The target is a RelE/ParE family toxin from a type II toxin-antitoxin system of Stenotrophomonas. The site spans strands, loops and neighboring helices, with leucines set among several positively charged arginines.

Target sequence: MIHDFAYGVGVKIYQVRITASAQGQLDAWEFEHSQKFDWSAADAYIDDFVEDARTLSDNPLRGTLVTVGGNVFRQITGLRTLCRISYDVDEDCAYVDVLDFRRASK

The binder is a 118-residue nanobody that starts as: QVQLQESGGGLVQAGGSLRLSCAASGSISSDAVFGWYRQAPGKEREFVAAIDYDGTTAYADSVKGRFTISRDNAKNTVYLQMNSLKPEDTAVYYCAVDDTGDEYVIYWGQGTQVTVSS

Predicted starting complex, target first:
Amino acid sequence: MIHDFAYGVGVKIYQVRITASAQGQLDAWEFEHSQKFDWSAADAYIDDFVEDARTLSDNPLRGTLVTVGGNVFRQITGLRTLCRISYDVDEDCAYVDVLDFRRASK
Amino acid sequence: QVQLQESGGGLVQAGGSLRLSCAASGSISSDAVFGWYRQAPGKEREFVAAIDYDGTTAYADSVKGRFTISRDNAKNTVYLQMNSLKPEDTAVYYCAVDDTGDEYVIYWGQGTQVTVSS
């Protein structure tokens, strides 16, 4: 039985969770960025990735299904960062697990 | 191969308006995402606005309500209408596109200077 209601009754809202692996990427990039600039700039840089991931709370099934080595996951392009975000959706429990952030190779 | 050409930058007084254009040439997927980013001297490049293929937009808090991104899919062109410009908006503005391919490559324009005088 689902007890809690999200605001906006009639709209399914997913809880977005960033996996330990994906969080490790953000932490490494924050440290890298703080070495070139400062910690305030690094926080702002990482906030855009987090905000892009947070958009997956709404309509996460919009992401393209991608198969790599027999594994299937969903992927979107983050609008703020233009990164590729790979994630899984648990429709029954309304979770999104962010598996990976991929920055452009530039 | 995608090439981006920005235009519309220039010098404008505070409170004024400018309209930037970014024309894309070459092969672009139907799922391409366009964005505008800016870089002021001594600062890192920051997000300004983005638009996806279905018209969903995102804006930096600092520009919400003043800037509007739009796209013309027939022309593969994205626009940034900048109103109520402030000296803090002074920067080089870059257009970027994410073209969905196996290598995942972001294409960037050369940038166009926007200078807002007080």

All structures and binding outcomes here are predicted by a model, not measured. Numbering runs sequentially along each chain rather than by an antibody scheme.

At the start, the binder's V33 (CDR1), A50 and A58 (CDR2) surround target L79, while D98 and Y104 (CDR3) meet target R84. Framework residues reach target H33, F37, R80 and L82. Each mutant is built on and compared with the template, the best design so far.

## Mutant 1

What does T56M+T100G do, lengthening a CDR2 side chain and removing one in CDR3?

Result: The modelled interface improves, and this becomes the template. M56 rests against target L79, which threonine only grazes. G100, like T100, hardly meets target R84, so any benefit there may come from backbone freedom. This pair alone cannot show which mutation matters.

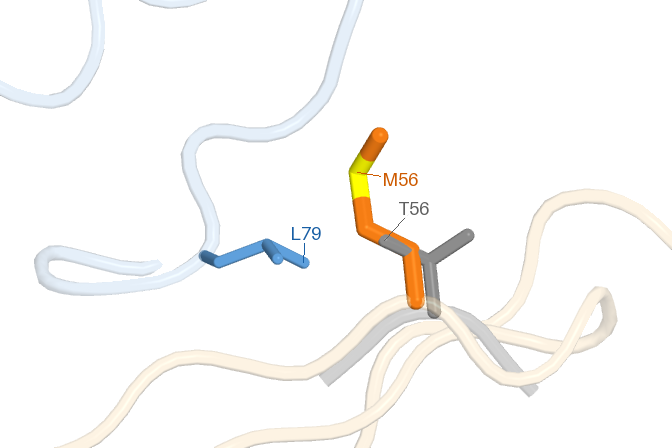
T56M beside target L79, with the old side chain in gray, the new one in orange and target residues in blue. In every panel, a dashed line is a polar contact in that particular model; some don't hold up in repeat predictions, and the text doesn't count them.

## Mutant 2

How does A58I, a larger hydrophobic residue in CDR2, fare?

Result: It underperforms badly in silico. I58 keeps alanine's contact with target L79 and adds R80. However, binder V33 loses target T77 and L82, and binder Y37 shifts its hydrogen bond from the target's R80 backbone to that of L79. The branched bulk may nudge the binder out of position.

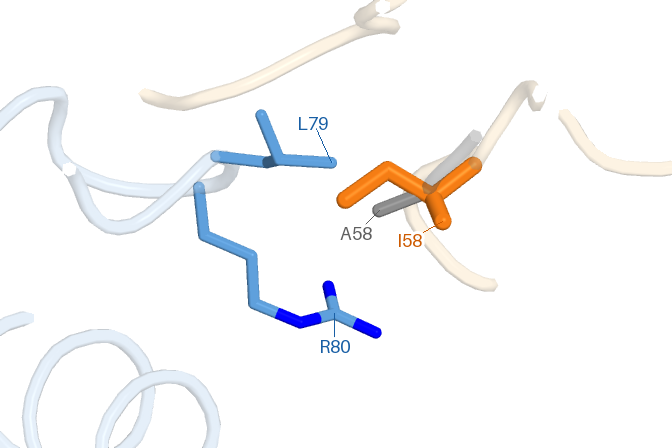
A58I next to target L79 and R80.

## Mutant 3

What happens with M56G+G100D, which trims CDR2 and adds an acid to CDR3?

Result: The modelled interface deteriorates sharply. D100 gains a salt bridge to target R84, but G56 scarcely reaches target L79, and the binder's G101 backbone loses its hydrogen bond to R84. The new charge pair apparently cannot offset what is lost.

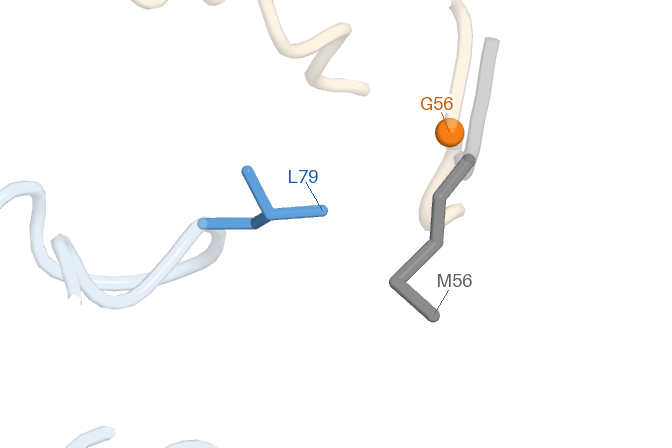
M56G alongside target L79.

## Mutant 4

What does Y104R do, exchanging a CDR3 aromatic ring for a positive charge?

Result: It falls far behind the template in silico. Y104 lies against target C83, R84 and R102 to A104, hydrogen bonding to the backbone of L82, R102 and A104. Arginine loses target R103 and A104 and brings its charge near R84 and R102, where repulsion is likely.

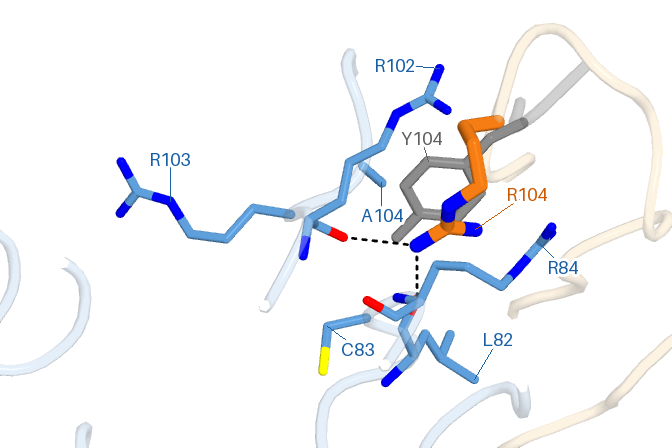
Y104R among target L82, C83, R84, R102, R103 and A104.

## Mutant 5

What is the effect of D99N, which removes a negative charge from CDR3?

Result: It outperforms the template in silico and is carried forward. Neither residue has a steady target contact, and binder V33 loses its contact with target L79. The contacts do not explain the gain.

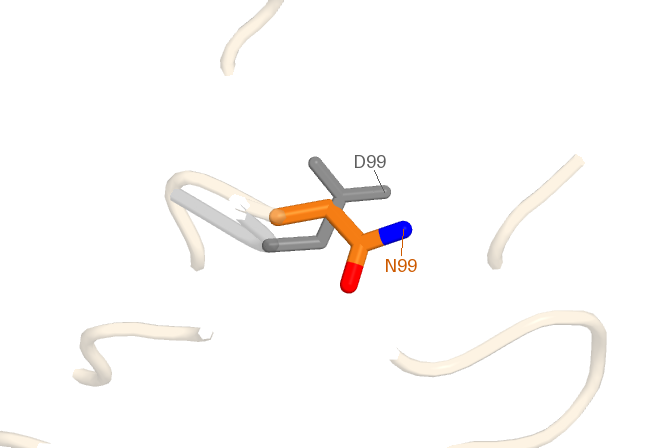
D99N, with no target residue near enough to draw.

## Mutant 6

How does D102E, a slightly longer acid in CDR3, compare?

Result: The modelled interface is essentially unchanged, and the template stays. Both acids only skim target R84, so the extra length seems to find nothing to engage.

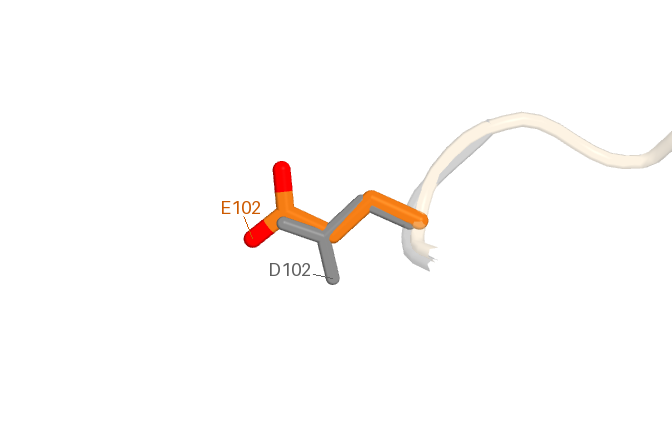
D102E, with no target residue within drawing range.

## Mutant 7

What comes of M56I+N99D, a branched residue in CDR2 and the original acid in CDR3?

Result: The pair underperforms in silico. I56 only brushes target L79, where methionine makes full contact, although binder V33 regains that leucine. Position 99 still has no steady partner. Undoing the helpful D99N plausibly contributes, but the effects are not separated.

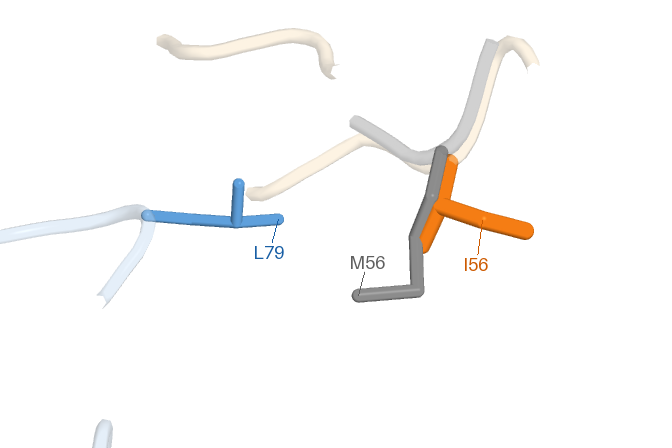
M56I beside target L79.

## Mutant 8

What happens when Y59G+Y104D replaces tyrosines in CDR2 and CDR3?

Result: The modelled interface deteriorates severely. D104 forms a salt bridge with target R102 and a backbone hydrogen bond to S105, but gives up tyrosine's broad packing and hydrogen bonds. G59 loses the backbone hydrogen bond to target R80, and binder M56 leaves target L79. Either mutation could be responsible.

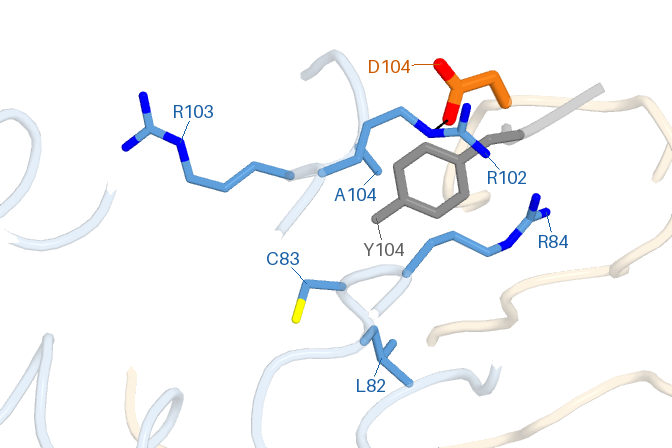
Y104D with target L82, C83, R84, R102, R103 and A104.

## Mutant 9

How does M56G+G100D behave on the template carrying N99?

Result: It again underperforms by a wide margin in silico. D100 pairs with target R84, while G56 gives up most contact with target L79 and binder Y37 loses its hydrogen bond to the target's R80 backbone. No loss at binder G101 appears this time, so that cannot be the whole explanation.

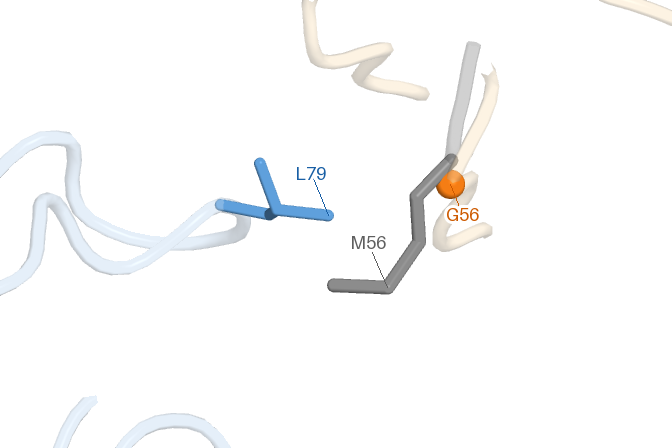
M56G next to target L79.

## Mutant 10

What does V33D+D98H+G101F do to CDR1 and CDR3?

Result: The modelled interface deteriorates drastically, and the mutant cannot be placed reliably. In the template, V33 contacts target T77 and L82, D98 bonds to target T77 and R84, and the G101 backbone bonds to R84. Burying a charge, removing an acid or crowding the loop could each hurt, but the new contacts are unknown.

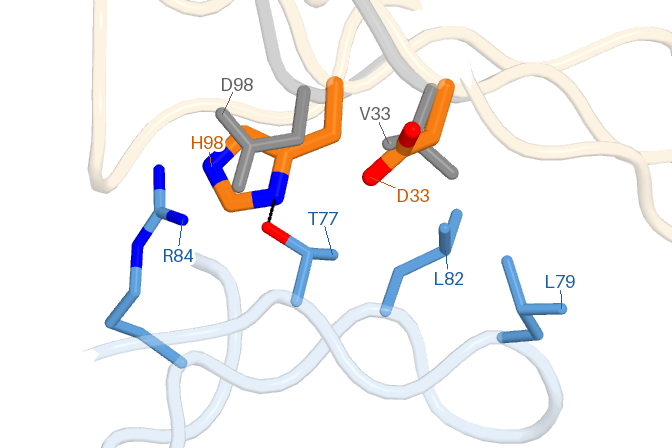
D98H and V33D with target T77, L79, L82 and R84.

## Mutant 11

How does Y104R fare with N99 in the same loop?

Result: It underperforms heavily in silico here too. Arginine keeps the hydrogen bond to the target's L82 backbone but loses those to R102 and A104, and it sits near the like-charged target R84. Binder Y37, M56 and G101 also lose contacts, suggesting that the disturbance spreads.

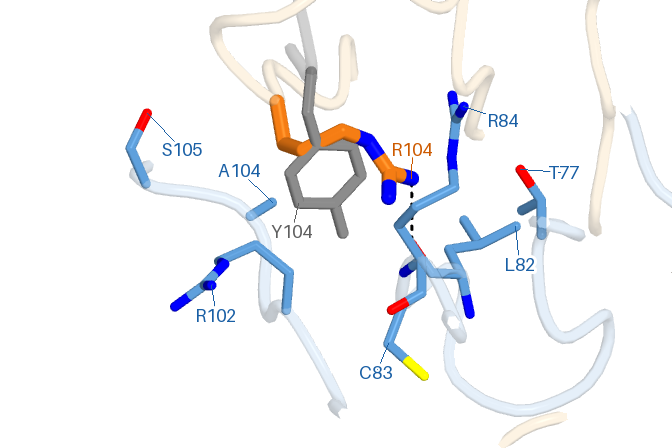
Y104R amid target T77, L82, C83, R84, R102, A104 and S105.

## Mutant 12

What follows from Y53T+G100I, a smaller residue in CDR2 and a larger one in CDR3?

Result: The modelled interface gets much worse. Position 53 has no lasting target contact either way. I100 only grazes target T77 and R84, while its neighbor G101 loses the backbone hydrogen bond to R84, hinting at a change in loop shape.

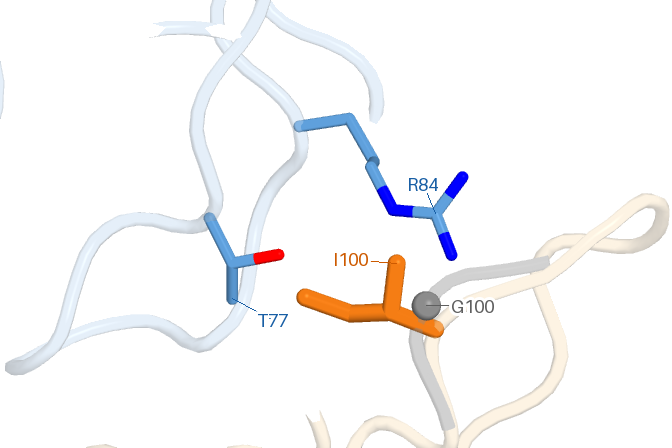
G100I near target T77 and R84.

## Mutant 13

How does CDR3 respond to D98S+G100P+D102Y?

Result: This mutant greatly underperforms in silico. S98 touches target L82 but lacks aspartate's bonds to T77 and R84. P100 leans on target R84, and Y102 finds no steady partner. Binder G101 and Y104 both lose hydrogen bonds, so the three mutations together may distort the loop.

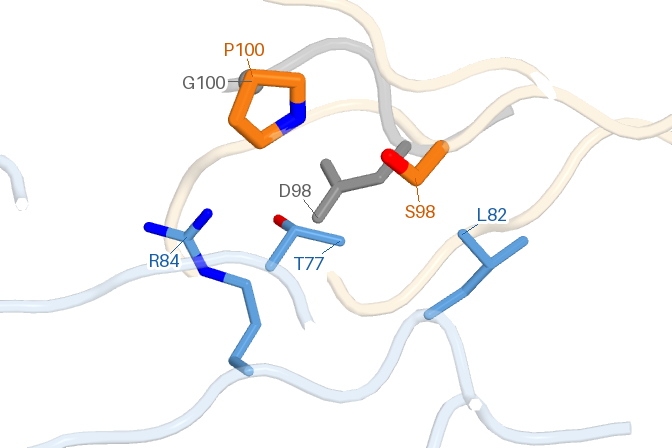
D98S and G100P with target T77, L82 and R84.

## Mutant 14

What does G100I do by itself?

Result: The modelled interface deteriorates steeply, so this mutation needs no help from Y53T to do harm. Isoleucine again makes only glancing contact with target T77 and R84, and binder G101 loses its bond to R84. A branched side chain may restrict a turn that glycine allows.

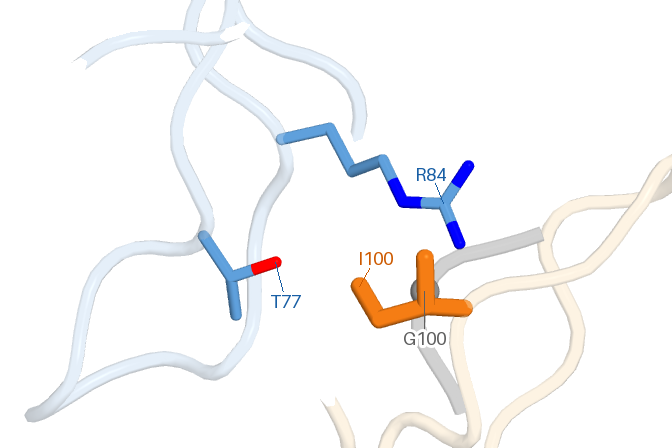
G100I beside target T77 and R84.

## Mutant 15

What is the effect of M56L+Y59Q+D98M across CDR2 and CDR3?

Result: The combination trails far behind in silico. L56 retains contact with target L79, but Q59 loses the backbone hydrogen bond to target R80. M98 lies against target T77, L82 and A104 without aspartate's hydrogen bond or salt bridge. The lost polar contacts are a plausible cause, though no mutation is isolated.

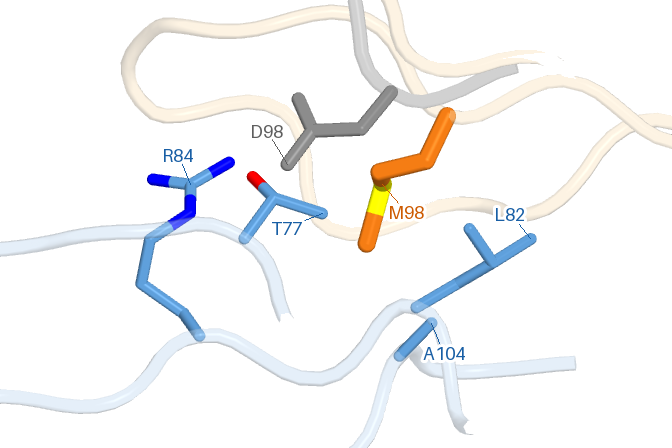
D98M among target T77, L82, R84 and A104.

## Mutant 16

How does G100N, a small polar side chain in CDR3, compare?

Result: It strongly underperforms in silico. N100 just brushes target T77 and R84, and no contact is lost elsewhere. The contacts do not explain the drop, though it fits a backbone preference for glycine.

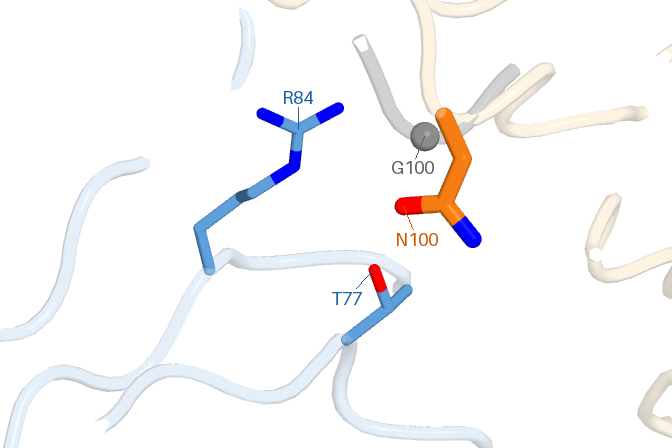
G100N near target T77 and R84.

## Mutant 17

What happens when M56T restores the starting residue in CDR2?

Result: The modelled interface holds about level, and the template keeps M56. Threonine has little contact with target L79, so methionine's packing seems dispensable. That points to T100G as the likelier source of the gain in mutant 1, although the background now includes N99.

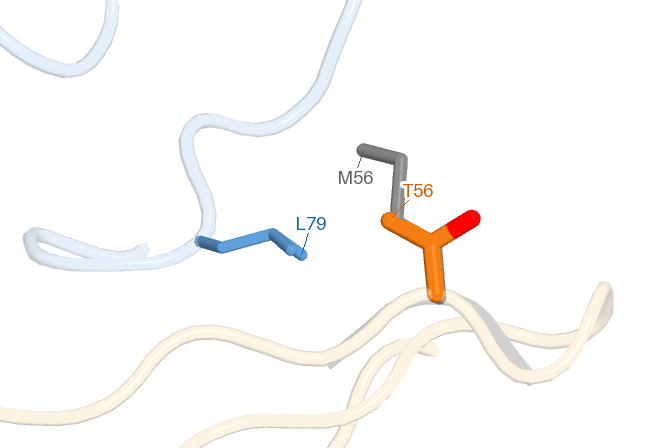
M56T alongside target L79.

## Mutant 18

What does Y53G+D54G+A58D do, placing two glycines and a new acid in CDR2?

Result: The modelled interface improves, and all three mutations enter the template. D58 keeps contact with target L79 and adds packing and a salt bridge with R80, despite lying near the target's like-charged D52. Positions 53 and 54 have no steady contacts before or after. The salt bridge is an attractive explanation, but the glycines may also help.

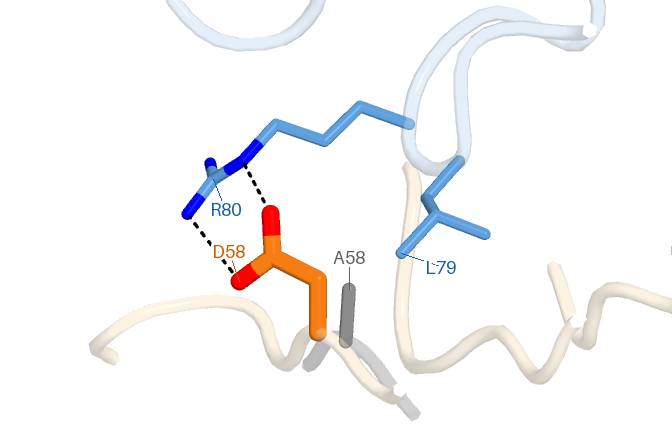
A58D next to target L79 and R80.

## Mutant 19

What comes of D31E+D102E, lengthening acids in CDR1 and CDR3?

Result: It roughly matches the template in silico and is not kept. E31 loses a faint contact with target T64, and E102 skims target R84 as aspartate does. Both positions appear peripheral.

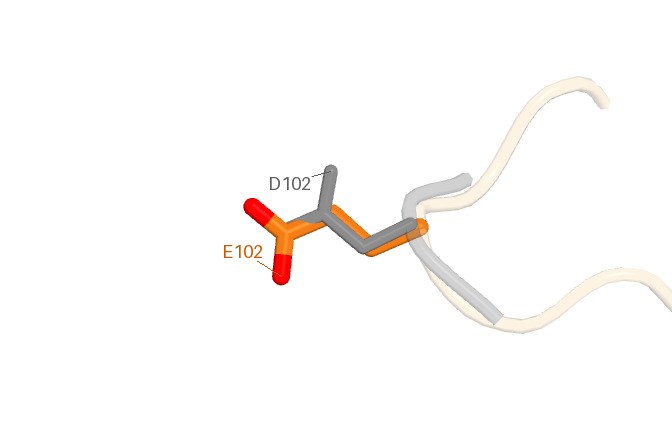
D102E, with no target residue close enough to show.

## The final design

The best design is mutant 18, which carries Y53G+D54G+T56M+A58D+D99N+T100G relative to the start. It far outperforms the starting nanobody in silico, and its interface is predicted with confidence.

Final sequence: QVQLQESGGGLVQAGGSLRLSCAASGSISSDAVFGWYRQAPGKEREFVAAIDGGGMTDYADSVKGRFTISRDNAKNTVYLQMNSLKPEDTAVYYCAVDNGGDEYVIYWGQGTQVTVSS

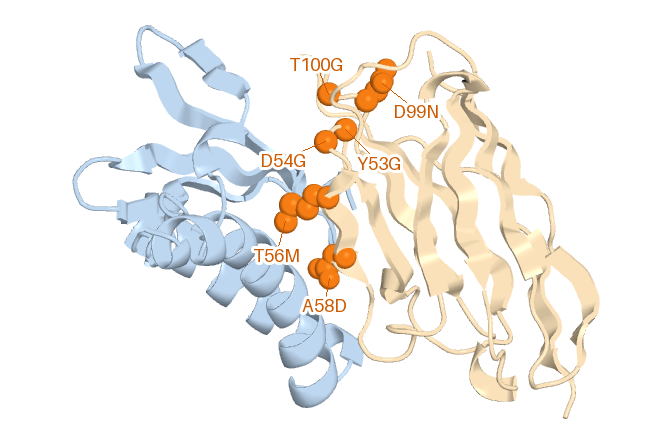
The final complex, with the target in pale blue, the binder in pale orange and side chains that differ from the start as orange spheres.

## What this target wants

The predictions favor a CDR3 fitted closely around target R84. The clearest preferences are tyrosine at binder position 104, which combines broad packing with hydrogen bonds to the target backbone, and glycine at 100, probably for loop shape. Asparagine is preferred over aspartate at 99, for reasons the contacts do not reveal. Binder D98 and G101 both bond to R84 and look worth keeping, although they are only changed in combinations.

Around target L79 and L82, the favored design supplies nonpolar surface from binder V33, Y37, A50 and I106, with either methionine or threonine acceptable at 56. Target R80 is met by binder Y37, F47, the Y59 backbone and an aspartate at 58, which is favored together with glycines at 53 and 54. Binder E44, never varied, reaches target H33 and F37.

The predictions disfavor arginine at binder position 104, isoleucine at 58 and every replacement tried for G100. They also caution against adding acids simply because the site is rich in arginine: mutants carrying D100 or D104 gain a salt bridge, lose other contacts and fare far worse in the model.